# Substitutions in a minibinder against a halobacterial universal stress protein

This site on a universal stress protein from Halobacteria posed a mixed chemical problem: leucine, valine and alanine sat among arginines, acidic residues and loop backbone. A binder had to cover the nonpolar groups without leaving their polar neighbours stripped of water and unpaired.

Target sequence: MYDSVLVATDGSSGTTETLAHATSIARDNDATLHGLYVVDRRLYVAADKANQDEVRQSLEEEGDVALDDIVVGGEEAGVEVVTTMAEGIPHKTITDYAEEEDIDVIVMGTHGRTGRDRVANLGSVTERVVQSAPVPVLVVHIE

Starting minibinder, 75 residues: SLMERMEKEAFEYFLAVLAQFEEMKKNAKGNDAKDEVIDGFIEFVKGFSKGAVEAGFTKKFLNKVLNRYRDFIRQ

Predicted starting complex, target first:
């Protein structure tokens, strides 16, 4: 059923639980685990030109750490891992990657607000991916 | 100093515009409308940050503006 599993990360604190689910699915299906980190161009495009490269580099360093965690997790589980760092608008880049790399399932965490009703809100990236993805999306609830 | 007062007034103006765009994004119906609001704020901040650099405002001021801008983008 699944030959390729995508975990999309923004480097947030919910990544570990999301990765555990993606890794388990990939292991159980002898699938390749794809890790994708998207450098959101919008986070630096409005900065003055002197600071854009500095901010982009900082985001890339954050992405390197997040992708390394995916590699380590997959290797510990005996799963083949492919990682990619891309630059663009996150939800578009995630769905484009899924089409281009023939991904069978996307695994993402929630980016919900703090509060009593934690299941009521998805982060904007996750919501947009769910609405437009060309494949099933597994949303891991993050508290 | 005069520069500190100018920066304070400029930041208060920035926050007022931010609040307007936050309300517009909250009230936008559908993803296309939200994207349009977000794009508008991006253009505002490009112009605002360029003006701040030209006015000689500090890096500390620019960082405060951009931190709030990034919060808006990530929401």
């Amino acid at each position: 059923m699944y030959d390729s599993v995508l975990v999309a990360t923004d480097g947030s604190s919910g990544t570990t639980e999301t990765l555990a689910h993606a890794t388990s699915i990939a292991r159980d299906n002898d699938a390749t685990l794809h890790g994708l980190y998207v450098v959101d161009r919008r986070l630096y495009v409005a900065a003055d030109k002197a600071n854009q490269d500095e901010v982009r580099q900082s985001l890339e360093e954050e992405g390197d750490v997040a992708l390394d965690d995916i590699v380590v997790g997959g290797e510990e589980a005996g799963v083949e891992v492919v990682t990619t760092m891309a630059e663009g608008i996150p939800h578009k880049t995630i769905t484009d990657y899924a089409e281009e790399e023939d991904i069978d399932v996307i695994v993402m965490g929630t980016h919900g607000r703090t509060g009593r009703d934690r299941v009521a809100n998805l982060g904007s990236v996750t919501e947009r991916v769910v609405q437009s993805a060309p494949v099933p999306v597994l949303v891991v609830h993050i508290e | 100093s005069l520069m500190e007062r100018m920066e304070k007034e400029a930041f208060e103006y920035f926050l007022a515009v931010l609040a307007q765009f936050e309300e517009m994004k909250k009230n936008a119906k559908g993803n296309d409308a939200k994207d349009e609001v977000i794009d508008g704020f991006i253009e505002f901040v490009k112009g605002f940050s360029k003006g701040a650099v030209e006015a000689g405002f500090t890096k500390k001021f620019l960082n405060k503006v951009l931190n709030r801008y990034r919060d808006f983008i990530r929401q």

All structures and changes in binding described here were computed, not measured. Each candidate was built on the baseline, the best design up to that point, and compared with it. Residues belong to the binder unless marked as the target's.

## N31Q+V45Y

In helix 2, N31 lay against target R128 and hydrogen-bonded to target Q131, while V45 touched target A46. By prediction, N31Q+V45Y left the binder holding the target far less tightly. No reliable pose emerged, and the pair alone could not show which substitution was responsible.

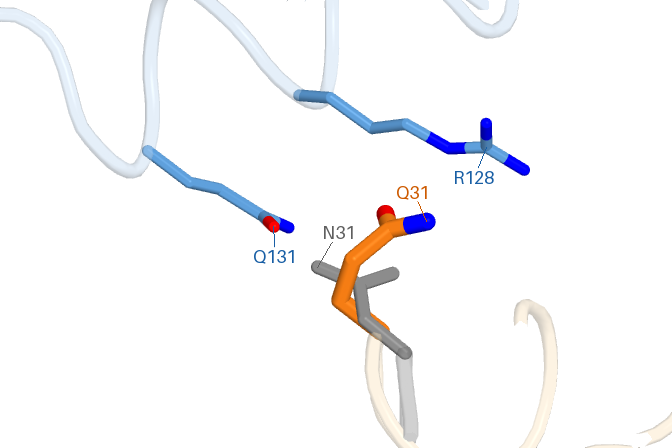
N31Q near target R128 and Q131, with the old side chain gray, the new one orange and target residues blue. Only one of the repeated predictions is pictured each time, with dashes for its possible hydrogen bonds; a bond that most other predictions lack is treated as absent in the text.

## D35E

D35, in helix 2, formed a salt bridge with target R128. The predicted consequence of D35E for complex formation was a large loss, with no dependable pose. Glutamate keeps the charge but adds a methylene, so reach and geometry probably mattered.

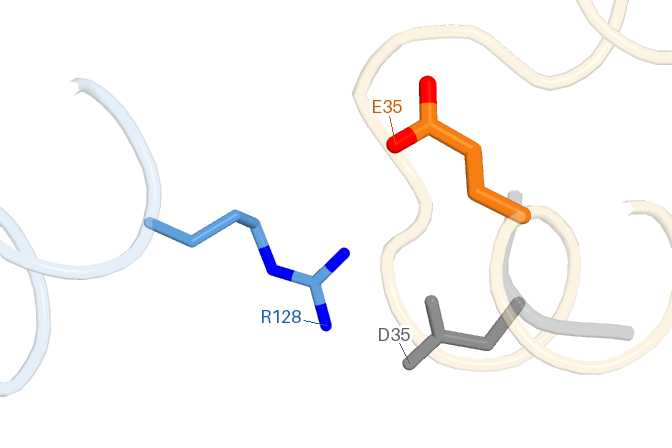
D35E laid onto the baseline pose, beside target R128.

## N31Q

This candidate lengthened the amide that met target R128 and Q131. When introduced alone, N31Q severely impaired modelled binding and left the pose uncertain. It was therefore damaging without V45Y, perhaps because only the shorter amide fitted there.

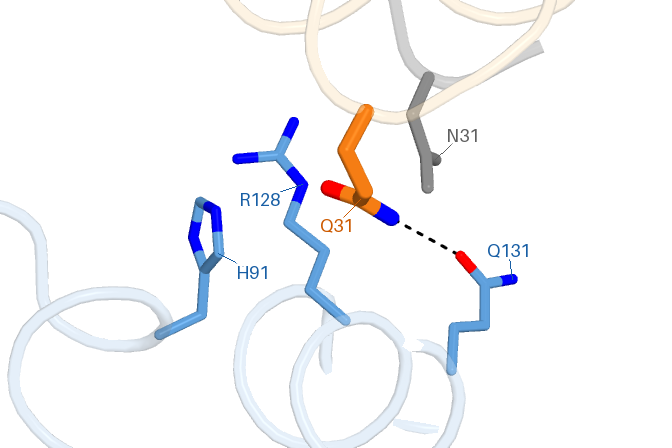
N31Q with target H91, R128 and Q131.

## D35R

D35R reversed the charge of the residue paired with target R128. Adding it was expected to make binding much weaker. The complex could not be modelled reliably, but repulsion between the arginines was a likely cause.

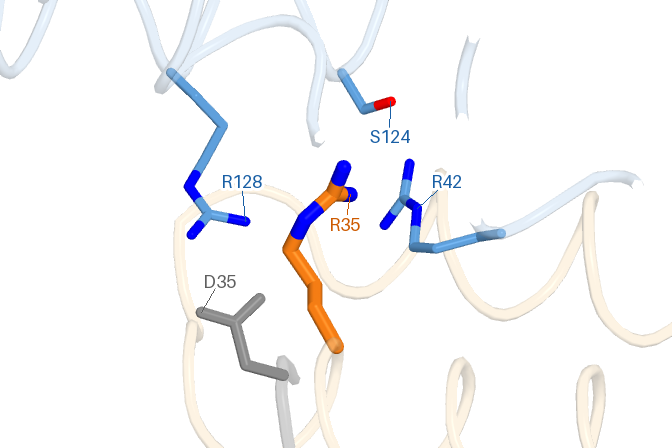
D35R laid onto the baseline pose, with target R42, S124 and R128.

## R70Q

R70, in helix 3, rested against target L43. Applied to this binder, R70Q was predicted to be highly beneficial, and it entered the baseline. Q70 kept the packing and added a hydrogen bond to the backbone of target L43. The amide probably helped anchor the helix, and shedding a positive charge may also have suited this arginine-rich site.

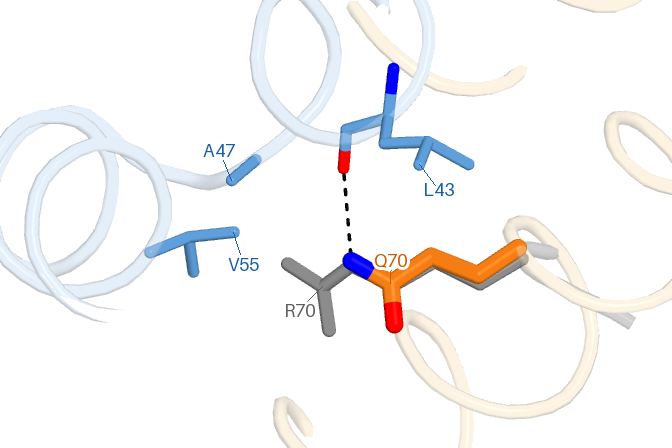
R70Q with target L43, A47 and V55.

## D35E on the R70Q background

With Q70 in place, D35E again lengthened the acid facing target R128. The prediction had the binder gripping far less tightly, without a trustworthy pose. The improvement in helix 3 apparently could not offset a misplaced carboxylate.

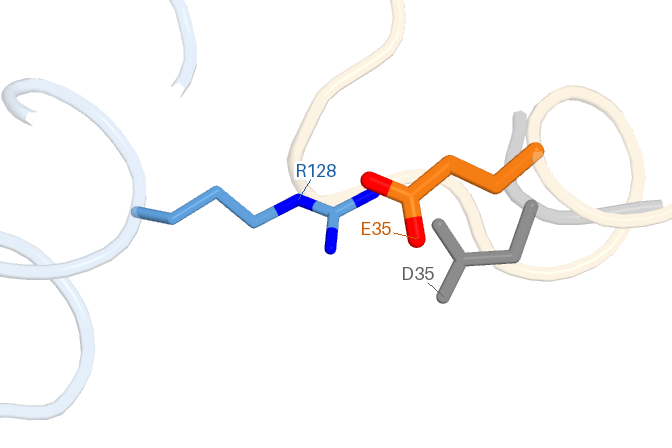
D35E laid onto the baseline pose, next to target R128.

## V45Y+R74T

V45 touched target A46, and R74 in helix 3 leaned on target L43. The computed result of V45Y+R74T was a large loss of binding, with no settled pose. Tyrosine may have crowded the target loop, or threonine may have given up useful packing; the effects were not separated.

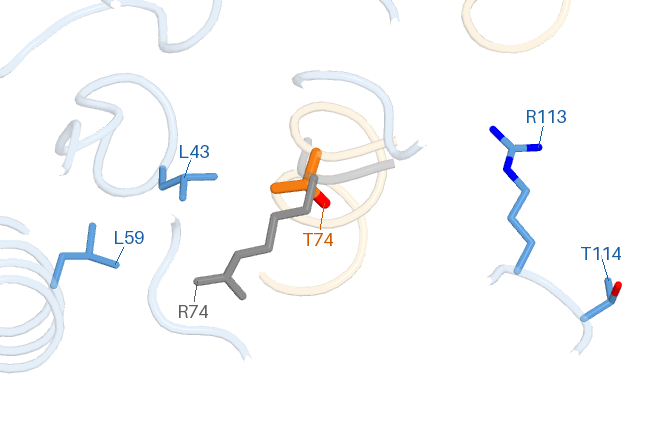
R74T with target L43, L59, R113 and T114.

## I38T+S49F

In helix 2, I38 only grazed target R42, while S49 hydrogen-bonded to the backbone of target A46. When introduced together, I38T+S49F improved predicted binding, and both were kept.

T38 remained marginal, whereas F49 traded the hydrogen bond for packing against target A47 and D48. Elsewhere, D35 gained a salt bridge to target K92 and R74 a backbone hydrogen bond to target S124. Against that, K25 approached the like-charged target R128, N31 lost its bond to target Q131, and L66 left target A47. The ring covering the loop was a plausible benefit, but neither substitution was tested alone.

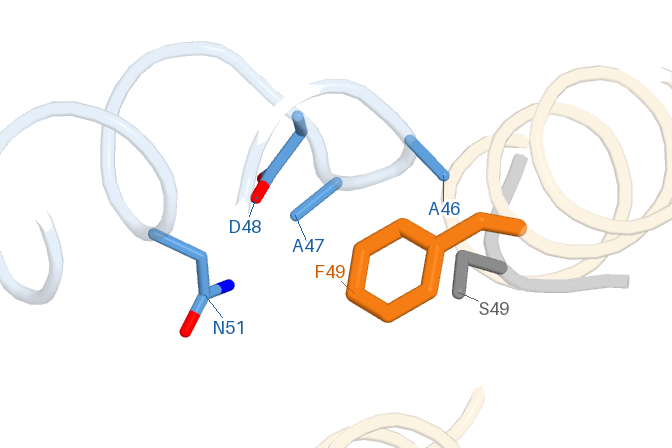
S49F with target A46, A47, D48 and N51.

## Y69L

Y69, in helix 3, hydrogen-bonded to the backbone of target R42 and nestled against target R42, L43 and A46. Adding Y69L was expected to weaken binding greatly. Leucine merely brushed those residues, and the bridge from D35 to target K92 disappeared. New contacts from F49 and K59 to target N51 did not compensate. Tyrosine probably mattered because it combined a broad ring with a hydroxyl able to reach the backbone.

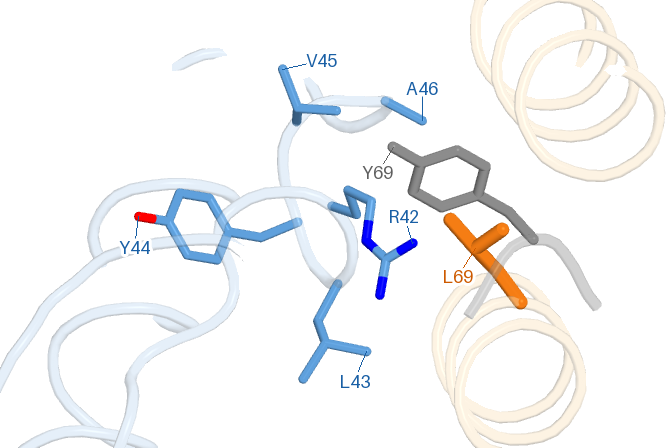
Y69L with target R42, L43, Y44, V45 and A46.

## K46R

K46, in helix 2, lay across target V45 and A46. K46R was predicted to be roughly neutral for binding, so lysine stayed. Arginine still touched target A46 but exchanged packing on target V45 for a hydrogen bond to its backbone, apparently an even trade.

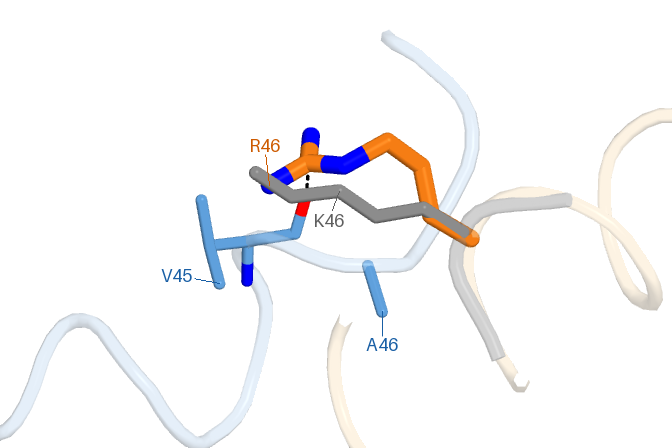
K46R with target V45 and A46.

## R74A

R74 contacted target L43 and made a backbone hydrogen bond to target S124. In the model, R74A left the binder bound less tightly. Alanine preserved that bond but lost the packing, and Q75 lost a backbone hydrogen bond to target R128. Arginine's long aliphatic stem had probably been useful cover for the leucine.

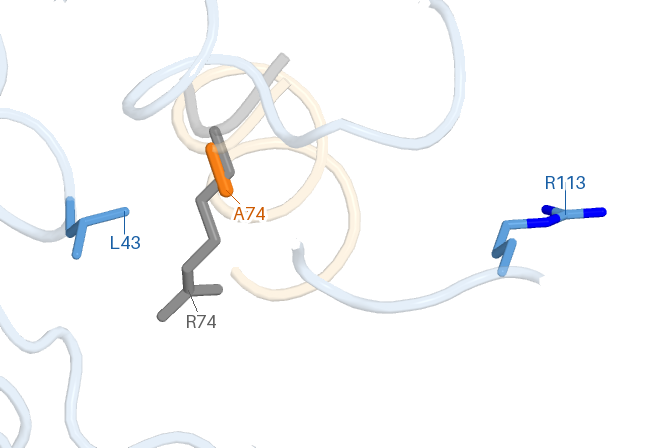
R74A with target L43 and R113.

## I73T

I73, in helix 3, sat against target R42 and L43. For complex formation, I73T meant a large predicted loss, with no credible pose. Threonine is also branched but is smaller and polar, which likely made it poor cover for this patch.

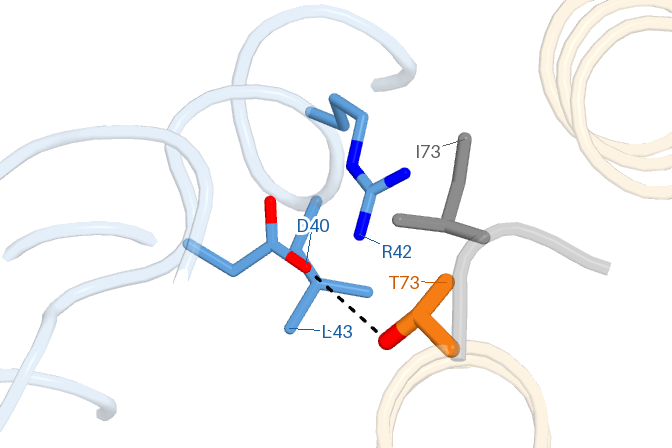
I73T with target D40, R42 and L43.

## D35Q

In this baseline, D35 formed salt bridges with target R42, K92 and R128 and a hydrogen bond with target H91. When introduced here, D35Q sharply impaired computed binding, leaving the pose unresolved. A longer, neutral amide presumably could not replace a carboxylate in that basic cluster.

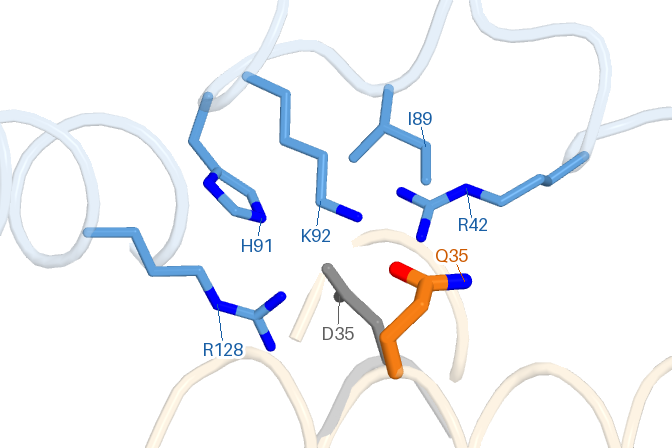
D35Q laid onto the baseline pose, with target R42, I89, H91, K92 and R128.

## V45S

Binder V45 pressed against target A46. Adding V45S was expected to make binding tighter, and it joined the baseline. Serine hardly touched target A46, but F49 now packed there. L62 replaced F49 and V53 against target D48, and N63 gained a hydrogen bond to target N51. The smaller side chain probably let its neighbours settle better around the loop.

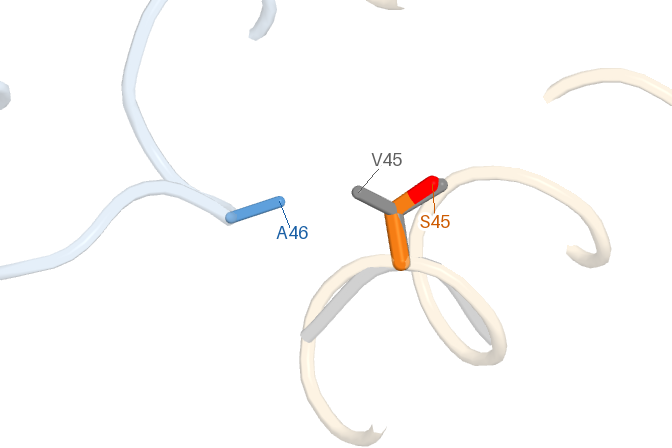
V45S beside target A46.

## S45F

S45F put a large ring where serine had only skimmed target A46. It was predicted to be highly detrimental to binding. F45 did pack against target A46, but F49 shifted from there to target D48 and N51, K46 lost target V45, and L62 lost target D48. Bulk seemingly bought a local contact at the expense of the wider fit, consistent with both pairs containing V45Y.

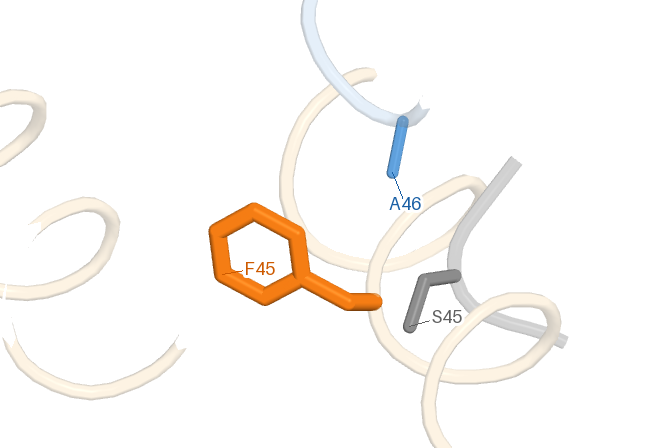
S45F beside target A46.

## I73Y

I73Y enlarged the side chain covering target R42 and L43. By prediction, it left the binder holding on less tightly. Tyrosine retained both contacts, yet I42 lost target R42, K46 lost target V45, and R74 lost target L43. Together with I73T, this suggested a need for a nonpolar residue of moderate size.

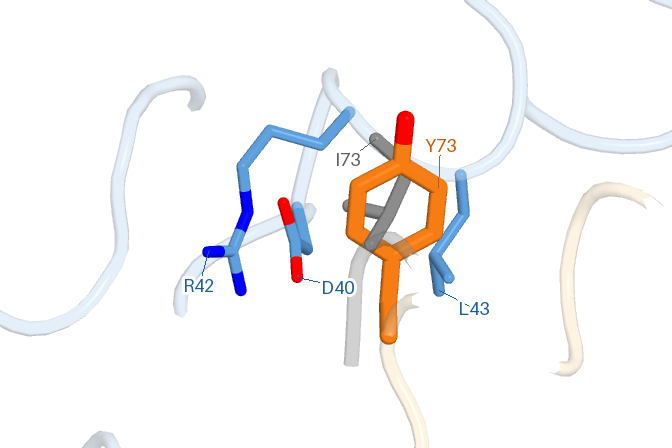
I73Y with target D40, R42 and L43.

## I42K+Q75E

I42, in helix 2, lay against target R42, and the terminal Q75 made a backbone hydrogen bond to target S124. The modelled consequence of I42K+Q75E was a large loss of binding, without a reliable pose. Lysine beside the target arginine may have been repelled, although Q75E could also have contributed.

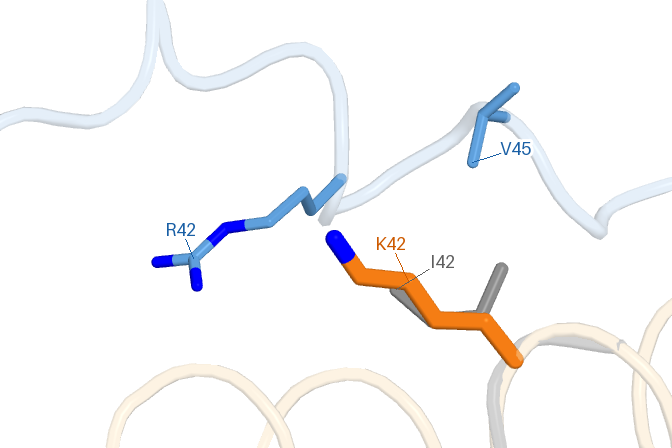
I42K laid onto the baseline pose, with target R42 and V45.

## I38T+V45S+S49F+R70Q and what the target wants

The best design carried I38T+V45S+S49F+R70Q. It was predicted to bind far better than the start, with a confidently modelled interface.

Final sequence: SLMERMEKEAFEYFLAVLAQFEEMKKNAKGNDAKDEVTDGFIEFSKGFFKGAVEAGFTKKFLNKVLNRYQDFIRQ

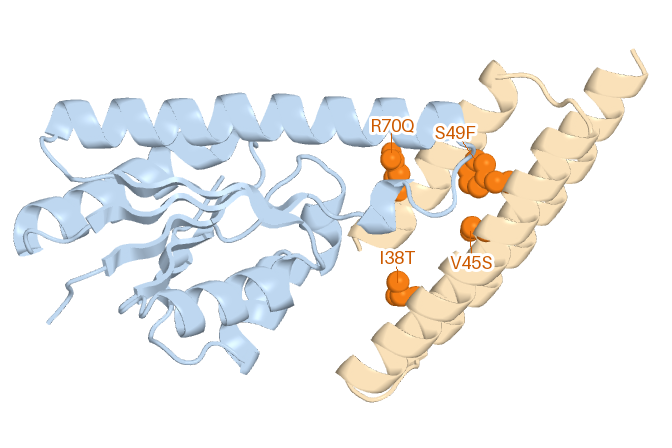
The final complex, with the target pale blue, the binder pale orange and side chains differing from the start as orange spheres.

The predictions favored a short acid at binder position 35, facing target R128, and asparagine over glutamine at 31. Around target R42 and L43, they favored tyrosine at 69 and glutamine at 70, both packing while bonding to backbone, with isoleucine at 73 and a long side chain at 74. Along the target loop, they favored a small residue at 45 and accepted lysine or arginine at 46. Support for F49, T38 and retaining I42 came only from paired substitutions.

They disfavored lengthening, neutralizing or reversing the acid at 35, adding bulk at 45 or 73, and trimming the side chains at 69, 73 or 74.